How does an antibody grip a surface that mixes grease with charge? The site on this lipocalin-like protein from Flavobacterium combines strands rich in isoleucine, valine and leucine with loops carrying acids, bases and amides. A binder must cover the nonpolar parts without stripping water from polar groups that it cannot pair.

The target sequence: MKKIFLSLLSLSVFLLSCESSDDDITYVKPDYLSGTWEFSKIGTINAQNVLVYEDYQNETGCEADNLVLKNDNTFVSNDFSTEGINCVNASFSGDFILDNRDLIFNYVIENIEYENVLTIVALTNTEITVSGTNDLGEIVFYKLSKQ

The starting antibody Fv: VH: QVQLQQSGAELVKPGASVKLSCKASGYTFTDYSMYWVKQRPGQGLEWIGEIDPYDDYTNFNEKFKSKATLTVDKSSSTAYMQLSSLTSEDSAVYYCTRGEFFFYWGQGTLVTVSA VL: DIQMTQSPASLSVSVGETVTITCRASENVRMFLAWYQQKQGKSPQLLVYATNLLVDGVPSRFSGSGSGTQYSLKINSLQSEDFGSYYCQHSYNLPLTFGGGTKLEIK

Computed backbone of the complex, before any changes:
């Protein structure tokens, strides 16, 4: 549930299509992206088609799960869990591209290439809301707070 | 309990300026951009622009860039829009609305430009 | 700029009928599409956002659908309180633009 980057799918590198129109003012303010973003809420769509948020569940006594977006278009994902009385960080890193509203993450774990896409729903100076697909193919929303 | 309370109706002459206010309550003012929307009688809605109270960053619809000036006063949680060089085309109801998805709207301020 | 073409401009219907209002964007808006209801003399009120997500408290007889450049608002079993004007609006990029509106009147 907490691992938005876990995927069973291996993704090939796609040929980049150069069909951009050069009117590229996006609603997303790129200058707000860099920073450390802590997971705060998770959202799901209920049977009435209403988006409902709950608190993101971090492991008790550990640091909050977070996503670090850097100015050089690299990222670090930190996922903290308990192992006995200790916290373990399942950290990984890679590159990202902002394509309009899509954050496209590329990374390698154990020599397997992964691509994950999160759509930016909203971005303020203190909060980002993204949507993605969980392991069951369901749309899920995350709110992250900038540190 | 998010509320956006706008200033009262204005009757002004052509060529003048007017400053409209939008007082926000029920949330942290600097966490969300404030948007301004124009509605002329019998016409649709037009986005004028936005201001982020965190850093005063603004974006404008190009159509309104020379017409409208957006400011905020963080200490009073109030957003302002000044309209300059008024003409009859500026006669409208003006709304403030809070960003992300426009869940919260002010009640509107009627501006009437009349000789 | 992305232009939003809304149809019909007005519609005269009876209570209990089903209504569909359409909105066409001049470019793909990637589901960043909202619907507003405006009653005479009132502010617009958000009904649907992100194409098909209902604002909490909006009756389930309202539904949004669409993708790409084509979007619809459907009102099943129209009630007397549903009369008013309806607007679509995209939030994909700047400038934000609205459809021209649909005035829904009682027959």
């Amino acid at each position: 549930m907490k691992k938005i980057f876990l995927s069973l799918l291996s993704l090939s590198v796609f040929l980049l299509s150069c069909e951009s129109s050069d009117d590229d003012i996006t609603y997303v303010k790129p200058d707000y992206l860099s920073g450390t973003w802590e997971f705060s809420k998770i959202g799901t769509i209920n049977a009435q088609n209403v988006l409902v948020y709950e608190d993101y569940q971090n492991e008790t006594g550990c640091e909050a799960d977070n996503l670090v977006l850097k100015n050089d278009n690299t990222f670090v994902s930190n996922d903290f869990s308990t192992e006995g009385i200790n916290c373990v960080n399942a950290s990984f890193s890679g590159d990202f591209i902002l394509d309009n509203r899509d954050l496209i993450f590329n990374y390698v774990i154990e020599n397997i290439e992964y691509e994950n896409v999160l759509t930016i729903v909203a971005l303020t100076n203190t909060e980002i809301t993204v949507s993605g697909t969980n392991d069951l193919g369901e749309i899920v929303f995350y709110k992250l707070s900038k540190q | 309990q998010v509320q956006l309370q706008q200033s009262g109706a204005e009757l002004v002459k052509p060529g003048a300026s007017v400053k409209l206010s939008c007082k926000a309550s029920g949330y942290t003012f600097t966490d969300y951009s404030m948007y301004w929307v124009k509605q002329r009688p019998g016409q649709g809605l037009e986005w004028i622009g936005e201001i982020d109270p965190y850093d005063d960053y603004t974006n404008f619809n190009e159509k309104f860039k020379s017409k409208a000036t957006l400011t905020v006063d963080k200490s009073s949680s109030t957003a302002y829009m000044q309209l300059s060089s008024l003409t009859s085309e500026d006669s409208a109801v003006y709304y403030c609305t809070r960003g992300e998805f426009f869940f919260y709207w002010g009640q509107g301020t009627l501006v009437t430009v009349s000789a | 700029d992305i232009q939003m073409t809304q149809s019909p401009a007005s519609l005269s219907v009876s209570v209990g009928e089903t209504v569909t209002i359409t909105c066409r964007a001049s470019e793909n808006v990637r589901m960043f599409l909202a619907w507003y209801q405006q009653k005479q003399g009132k502010s617009p009120q958000l009904l649907v956002y992100a194409t098909n997500l209902l604002v909490d408290g909006v009756p389930s007889r309202f539904s949004g659908s669409g993708s790409g450049t084509q979007y619809s608002l459907k009102i099943n079993s129209l009630q007397s309180e549903d009369f008013g004007s309806y607007y679509c609006q995209h939030s994909y990029n700047l400038p934000l633009t609205f459809g021209g509106g649909t005035k829904l009147e009682i027959k």

Numbering runs sequentially along each chain. All structures and binding effects here are computed, and would need experiments to confirm them. Each variant is compared with the template, the best design so far.

## VH 34 and 54, VL 91

What follows from combining VH M34→F, VH Y54→E and VL S91→Y? The variant underperforms in silico. VH Y54 rests against target N125, whereas glutamate only grazes N125 and Y32. VL 91 keeps its backbone hydrogen bond to target R101, and neither residue at VH 34 holds a contact. Losing the ring is a plausible cause, though the swaps are not separated.

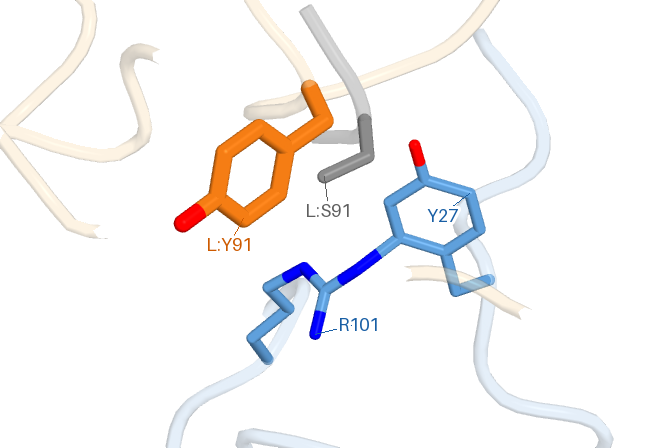
VL S91→Y near target Y27 and R101, with the old side chain gray, the new one orange and target residues blue. Only one of the repeated predictions is pictured each time, with dashes for its possible hydrogen bonds; some don't hold up in repeat predictions, and the text doesn't count them.

## VL 32 and 53

How does the design take VL F32→M with VL L53→P? The pair is expected to reduce affinity sharply. In the template, VL F32 lies against target R101 and T119, and VL L53 against target I45 and L51. The variant cannot be placed reliably, so its contacts are unknown. Losing an aromatic face or constraining the loop with proline could each be responsible.

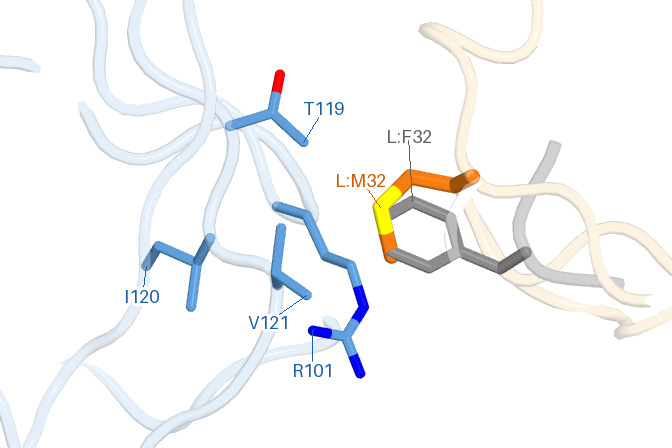
VL F32→M with target R101, T119, I120 and V121.

## VH 33 and 54

What about VH S33→D together with VH Y54→F? Predicted binding is essentially unchanged. Aspartate turns a glancing contact with target K29 into a salt bridge, and phenylalanine meets target N125 as tyrosine does. The hydroxyl appears dispensable, and the new charge pair may only repay the cost of shedding water. The template stays.

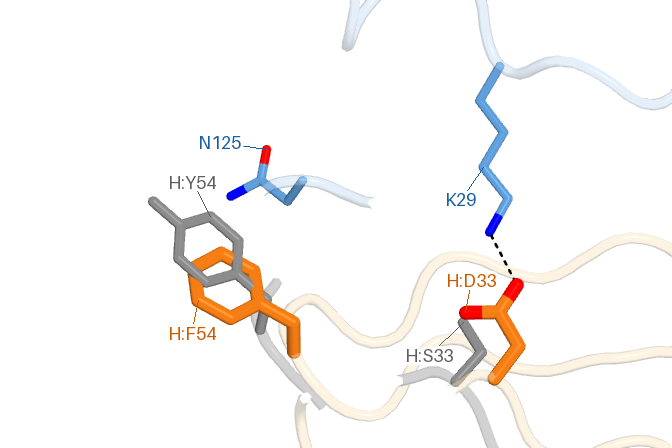
VH S33→D and Y54→F with target K29 and N125.

## VL 52

What does VL N52→F do on its own? It is predicted to strengthen binding. The asparagine in this CDR-L2 position hardly reaches target N49, while phenylalanine settles against target I45. VH E100 also gains contact with target T124. A nonpolar side chain probably suits this hydrophobic neighborhood better than an amide does. This variant becomes the template.

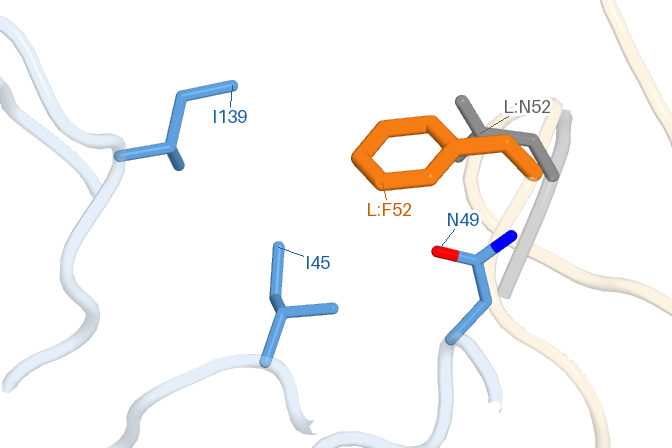
VL N52→F with target I45, N49 and I139.

## VH 30

Does VH T30→N make a difference? The computed effect is negligible. Threonine only brushes target N125, and asparagine makes no lasting contact. With so little to lose at this edge of the interface, the position seems tolerant. The template keeps threonine.

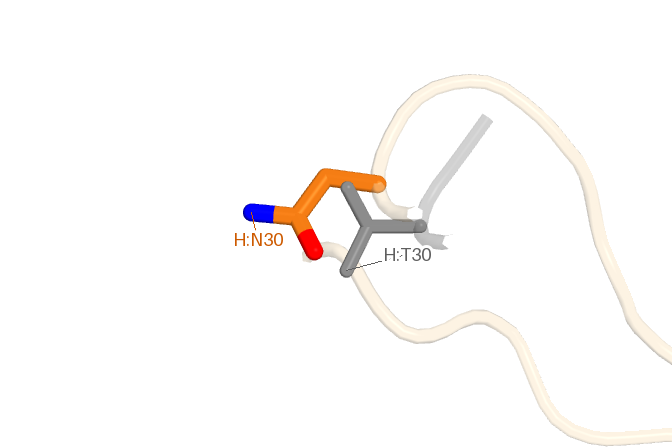
VH T30→N, with no target residue close enough to be drawn.

## VH 99 and VL 94

Where do VH G99→D and VL L94→F take us? This variant outperforms the template in silico. VL F94 retains leucine's contacts with target I25 and Y27 and adds a backbone-to-backbone hydrogen bond with I25. Its neighbor VL N93 now bonds to target D24, although VH Y35 loses target Y27 and VH E100 loses target A122.

The ring may seat CDR-L3 better against this target loop. Neither residue at VH 99 holds a contact, but an indirect effect remains possible, so the credit belongs to the pair. Both swaps carry forward.

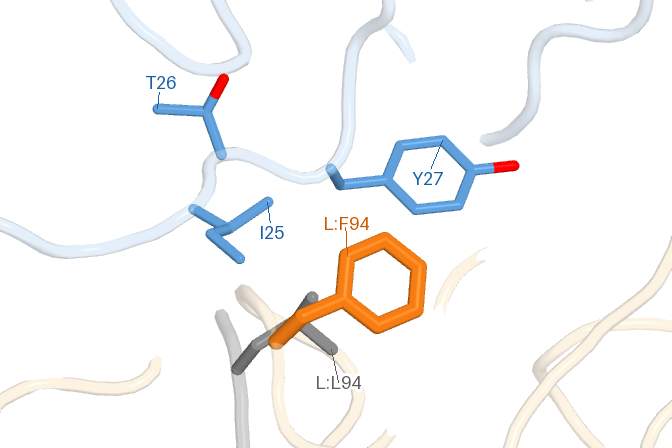
VL L94→F with target I25, T26 and Y27.

## VH 59 and VL 30

Suppose we introduce VH N59→Y and VL R30→M? The variant is predicted to bind far more weakly. Tyrosine turns a marginal contact with target I25 into real packing, but methionine gives up arginine's salt bridge to target D102 and finds no replacement. VL Y92 also loses its packing against target R101, and VL N93 its bond to target D24. The missing charge pair is the leading suspect.

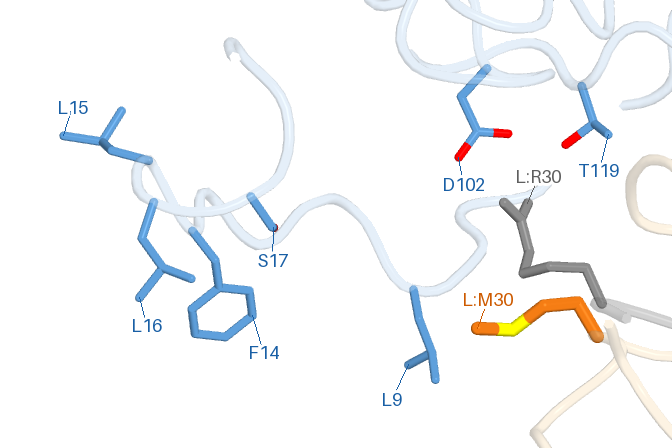
VL R30→M with target L9, F14, L15, L16, S17, D102 and T119.

## VH 55, VL 53 and 54

What happens with VH D55→E, VL L53→I and VL L54→F? Together they are expected to hurt badly. In the template, VH D55 hydrogen-bonds to target Y32, VL L53 meets target I45 and L51, and VL L54 pairs its backbone with target N49. No trustworthy binding arrangement emerges for the variant. Each swap preserves chemical class but changes reach or shape, and we cannot tell which matters.

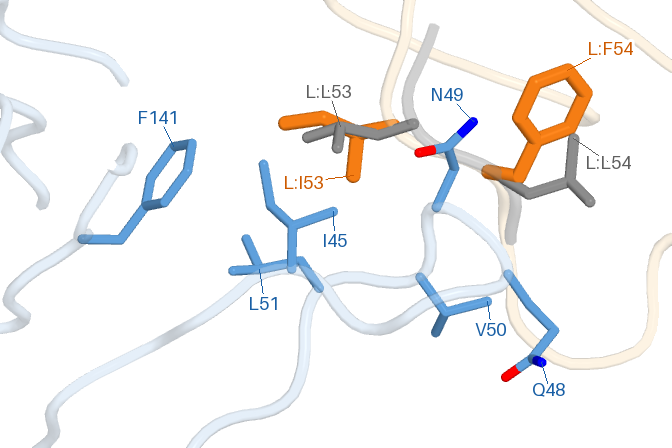
VL L53→I and L54→F, overlaid on the template's pose, with target I45, Q48, N49, V50, L51 and F141.

## VL 30

And VL R30→W alone? A steep drop in affinity is expected. Tryptophan finds target L16, but the salt bridge to target D102 disappears. Methionine and tryptophan both lack arginine's charge, which suggests that nonpolar bulk cannot stand in for a partner to this carboxylate.

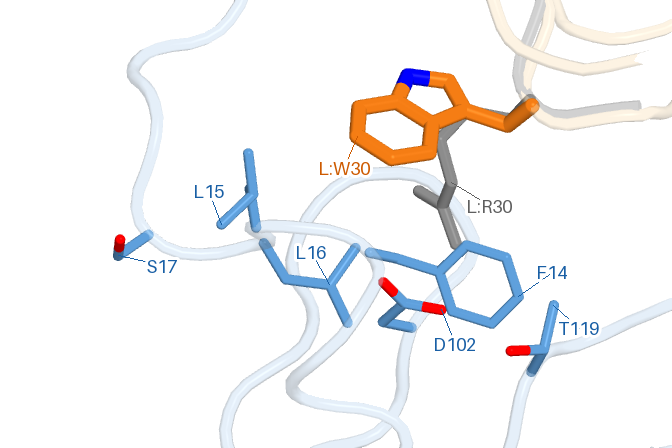
VL R30→W with target F14, L15, L16, S17, D102 and T119.

## VL 52 again

How does VL F52→M compare? It performs about equally in silico. Methionine only skims target I45 and N49, whereas phenylalanine sits firmly against I45. That contact alone therefore seems not to explain the earlier gain, and nonpolar character may matter more than the ring. Phenylalanine stays.

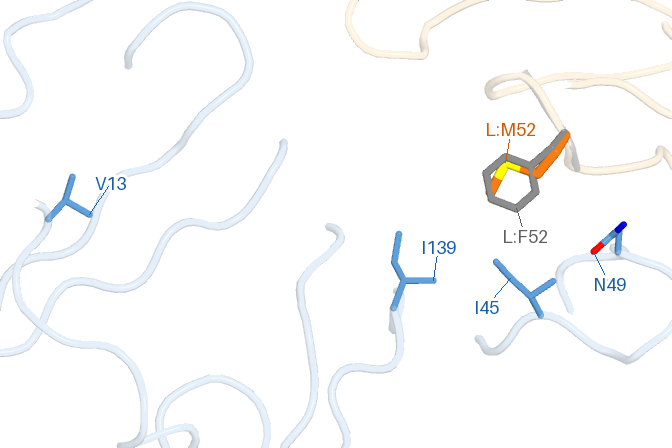
VL F52→M with target V13, I45, N49 and I139.

## VL 54

What is the effect of VL L54→D? It is predicted to weaken binding greatly. The backbone hydrogen bond to target N49 survives, and VL F52 even gains contact with N49. However, VL D56 lets go of target V50, and VL Y92 stops packing against target N100. A carboxylate here may unsettle the loop or be costly to dehydrate, though the contacts hardly account for so large a loss.

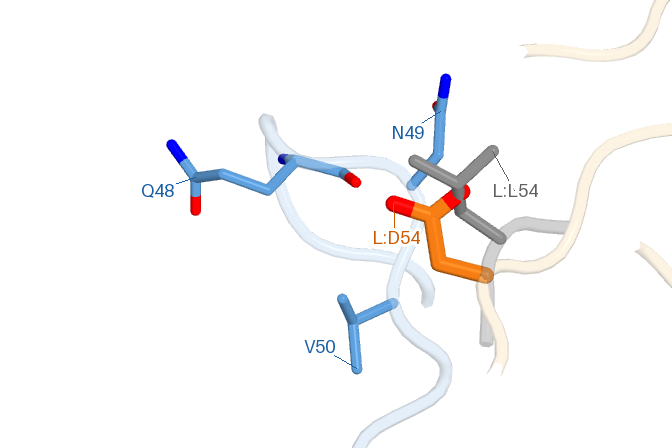
VL L54→D with target Q48, N49 and V50.

## VH 31 and 102, VL 51

What comes of VH D31→T, VH F102→L and VL T51→V? The combination is expected to enhance affinity. Aspartate at VH 31 barely reaches target T124 and T126, while threonine makes a backbone hydrogen bond to T124. The other swapped positions hold no contact before or after.

Elsewhere, VH D52 gains a hydrogen bond to target N125, VL R30 gains one to target T119, and VL M31 meets target V121. Such scattered gains suggest a better overall fit, with no single swap to credit. All three enter the template.

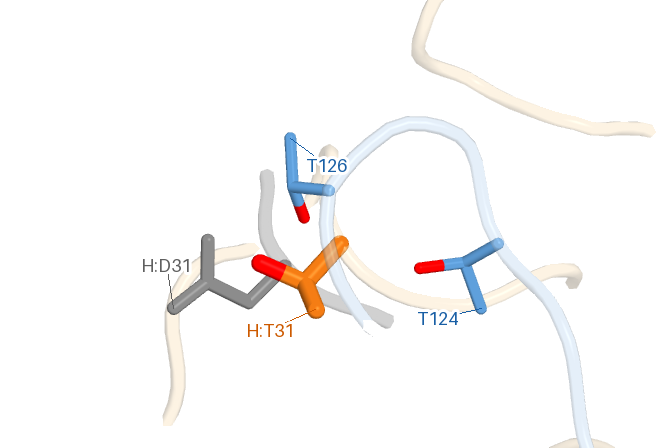
VH D31→T with target T124 and T126.

## VL 53

What does VL L53→F bring? Much weaker binding is predicted. Leucine nestles among target I45, L51 and F141. Phenylalanine keeps I45 and F141 but trades L51 for I139, while VL F32 loses target V121 and VL F52 loses target N49. This patch seems to select for shape as well as hydrophobicity, which also fits the earlier variants with proline and isoleucine.

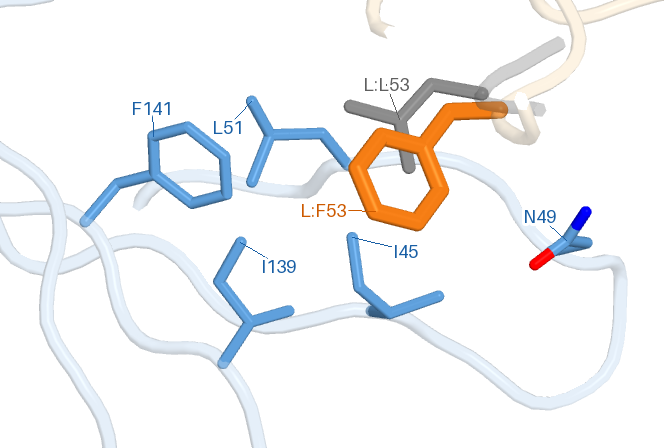
VL L53→F with target I45, N49, L51, I139 and F141.

## VH 55 and 57, VL 56

How do VH D55→M, VH Y57→L and VL D56→F fare? They are expected neither to help nor to hurt. VH M55 replaces a hydrogen bond to target Y32 with packing against target D31 and Y32. VH L57 loses tyrosine's contact with target K29, and VL F56 meets target V50 just as aspartate does.

VH T31 trades its hydrogen bond to target T124 for packing, and VH D52 loses its bond to target N125 but reaches K29. Gains and losses may simply cancel, and the template stands.

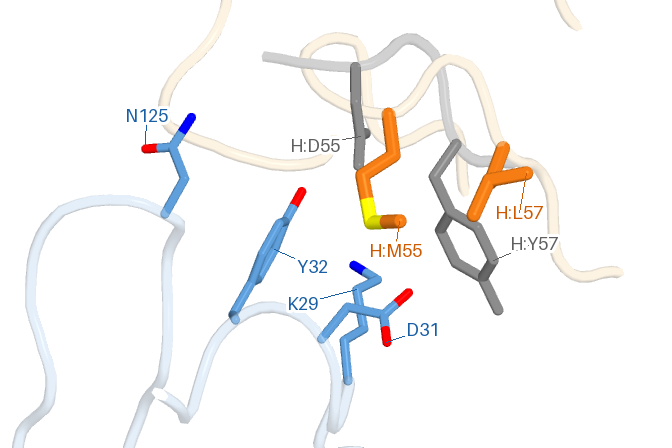
VH D55→M and Y57→L with target K29, D31, Y32 and N125.

## VL 92

Where does VL Y92→D lead? It underperforms by a wide margin in silico. Tyrosine hydrogen-bonds to target N100 and lies against both N100 and R101, whereas aspartate retains only the backbone bond to R101.

The antibody also shifts on the target. VL R30 comes close to the similarly charged target R101, VH T31 loses its bond to target T124, and VH D52 replaces VH E50 in the salt bridge to target K29. The ring probably helps fix the orientation, a job that a small acid cannot do even beside an arginine.

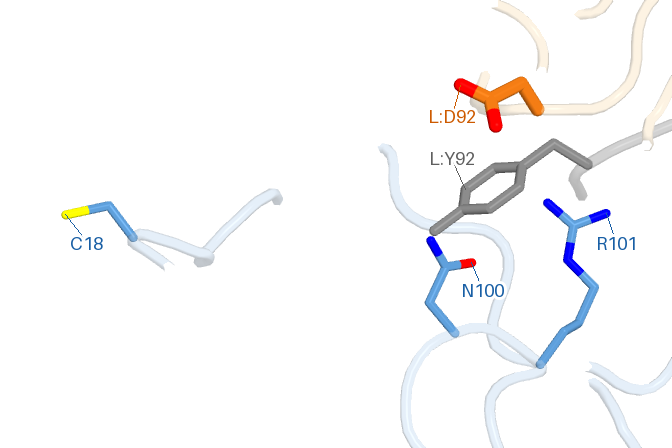
VL Y92→D with target C18, N100 and R101.

## What this target wants

The best design carries VH D31→T, G99→D and F102→L, with VL T51→V, N52→F and L94→F. It is predicted to bind far more tightly than the starting antibody, and its interface is modelled with confidence.

Its sequence: VH: QVQLQQSGAELVKPGASVKLSCKASGYTFTTYSMYWVKQRPGQGLEWIGEIDPYDDYTNFNEKFKSKATLTVDKSSSTAYMQLSSLTSEDSAVYYCTRDEFLFYWGQGTLVTVSA VL: DIQMTQSPASLSVSVGETVTITCRASENVRMFLAWYQQKQGKSPQLLVYAVFLLVDGVPSRFSGSGSGTQYSLKINSLQSEDFGSYYCQHSYNFPLTFGGGTKLEIK

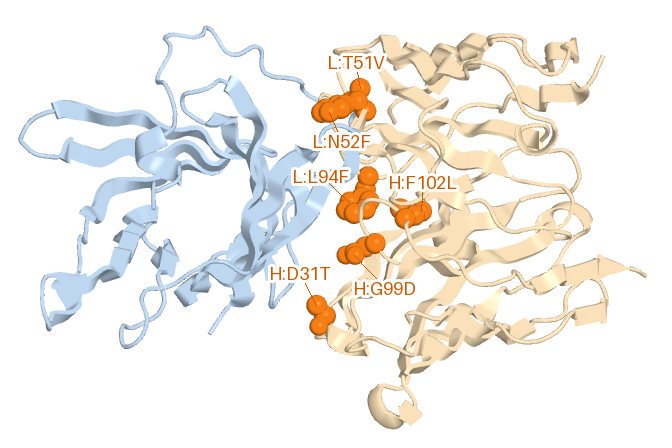
The whole final complex, with the target pale blue, the binder pale orange and the side chains that differ from the start as orange spheres.

The predictions favor a light chain that matches each patch closely: arginine at VL 30 for target D102, tyrosine at VL 92 for target N100 and R101, and leucine at VL 53 among target I45, L51 and F141. They also favor leucine at VL 54 and a nonpolar residue, phenylalanine or methionine, at VL 52. With less direct evidence, they support phenylalanine at VL 32 against target R101 and T119, and at VL 94 against target I25 and Y27.

The heavy chain appears more forgiving. Threonine at VH 31 and a ring at VH 54 suit the target loop around T124 and N125, while VH 30, 33, 55 and 57 accept changes with little net predicted effect in the variants tried.

The predictions argue against removing the charge at VL 30, reshaping VL 53, or placing aspartate at VL 54 or 92. They also warn against judging a swap by one new contact, since a local gain can come with losses across the interface.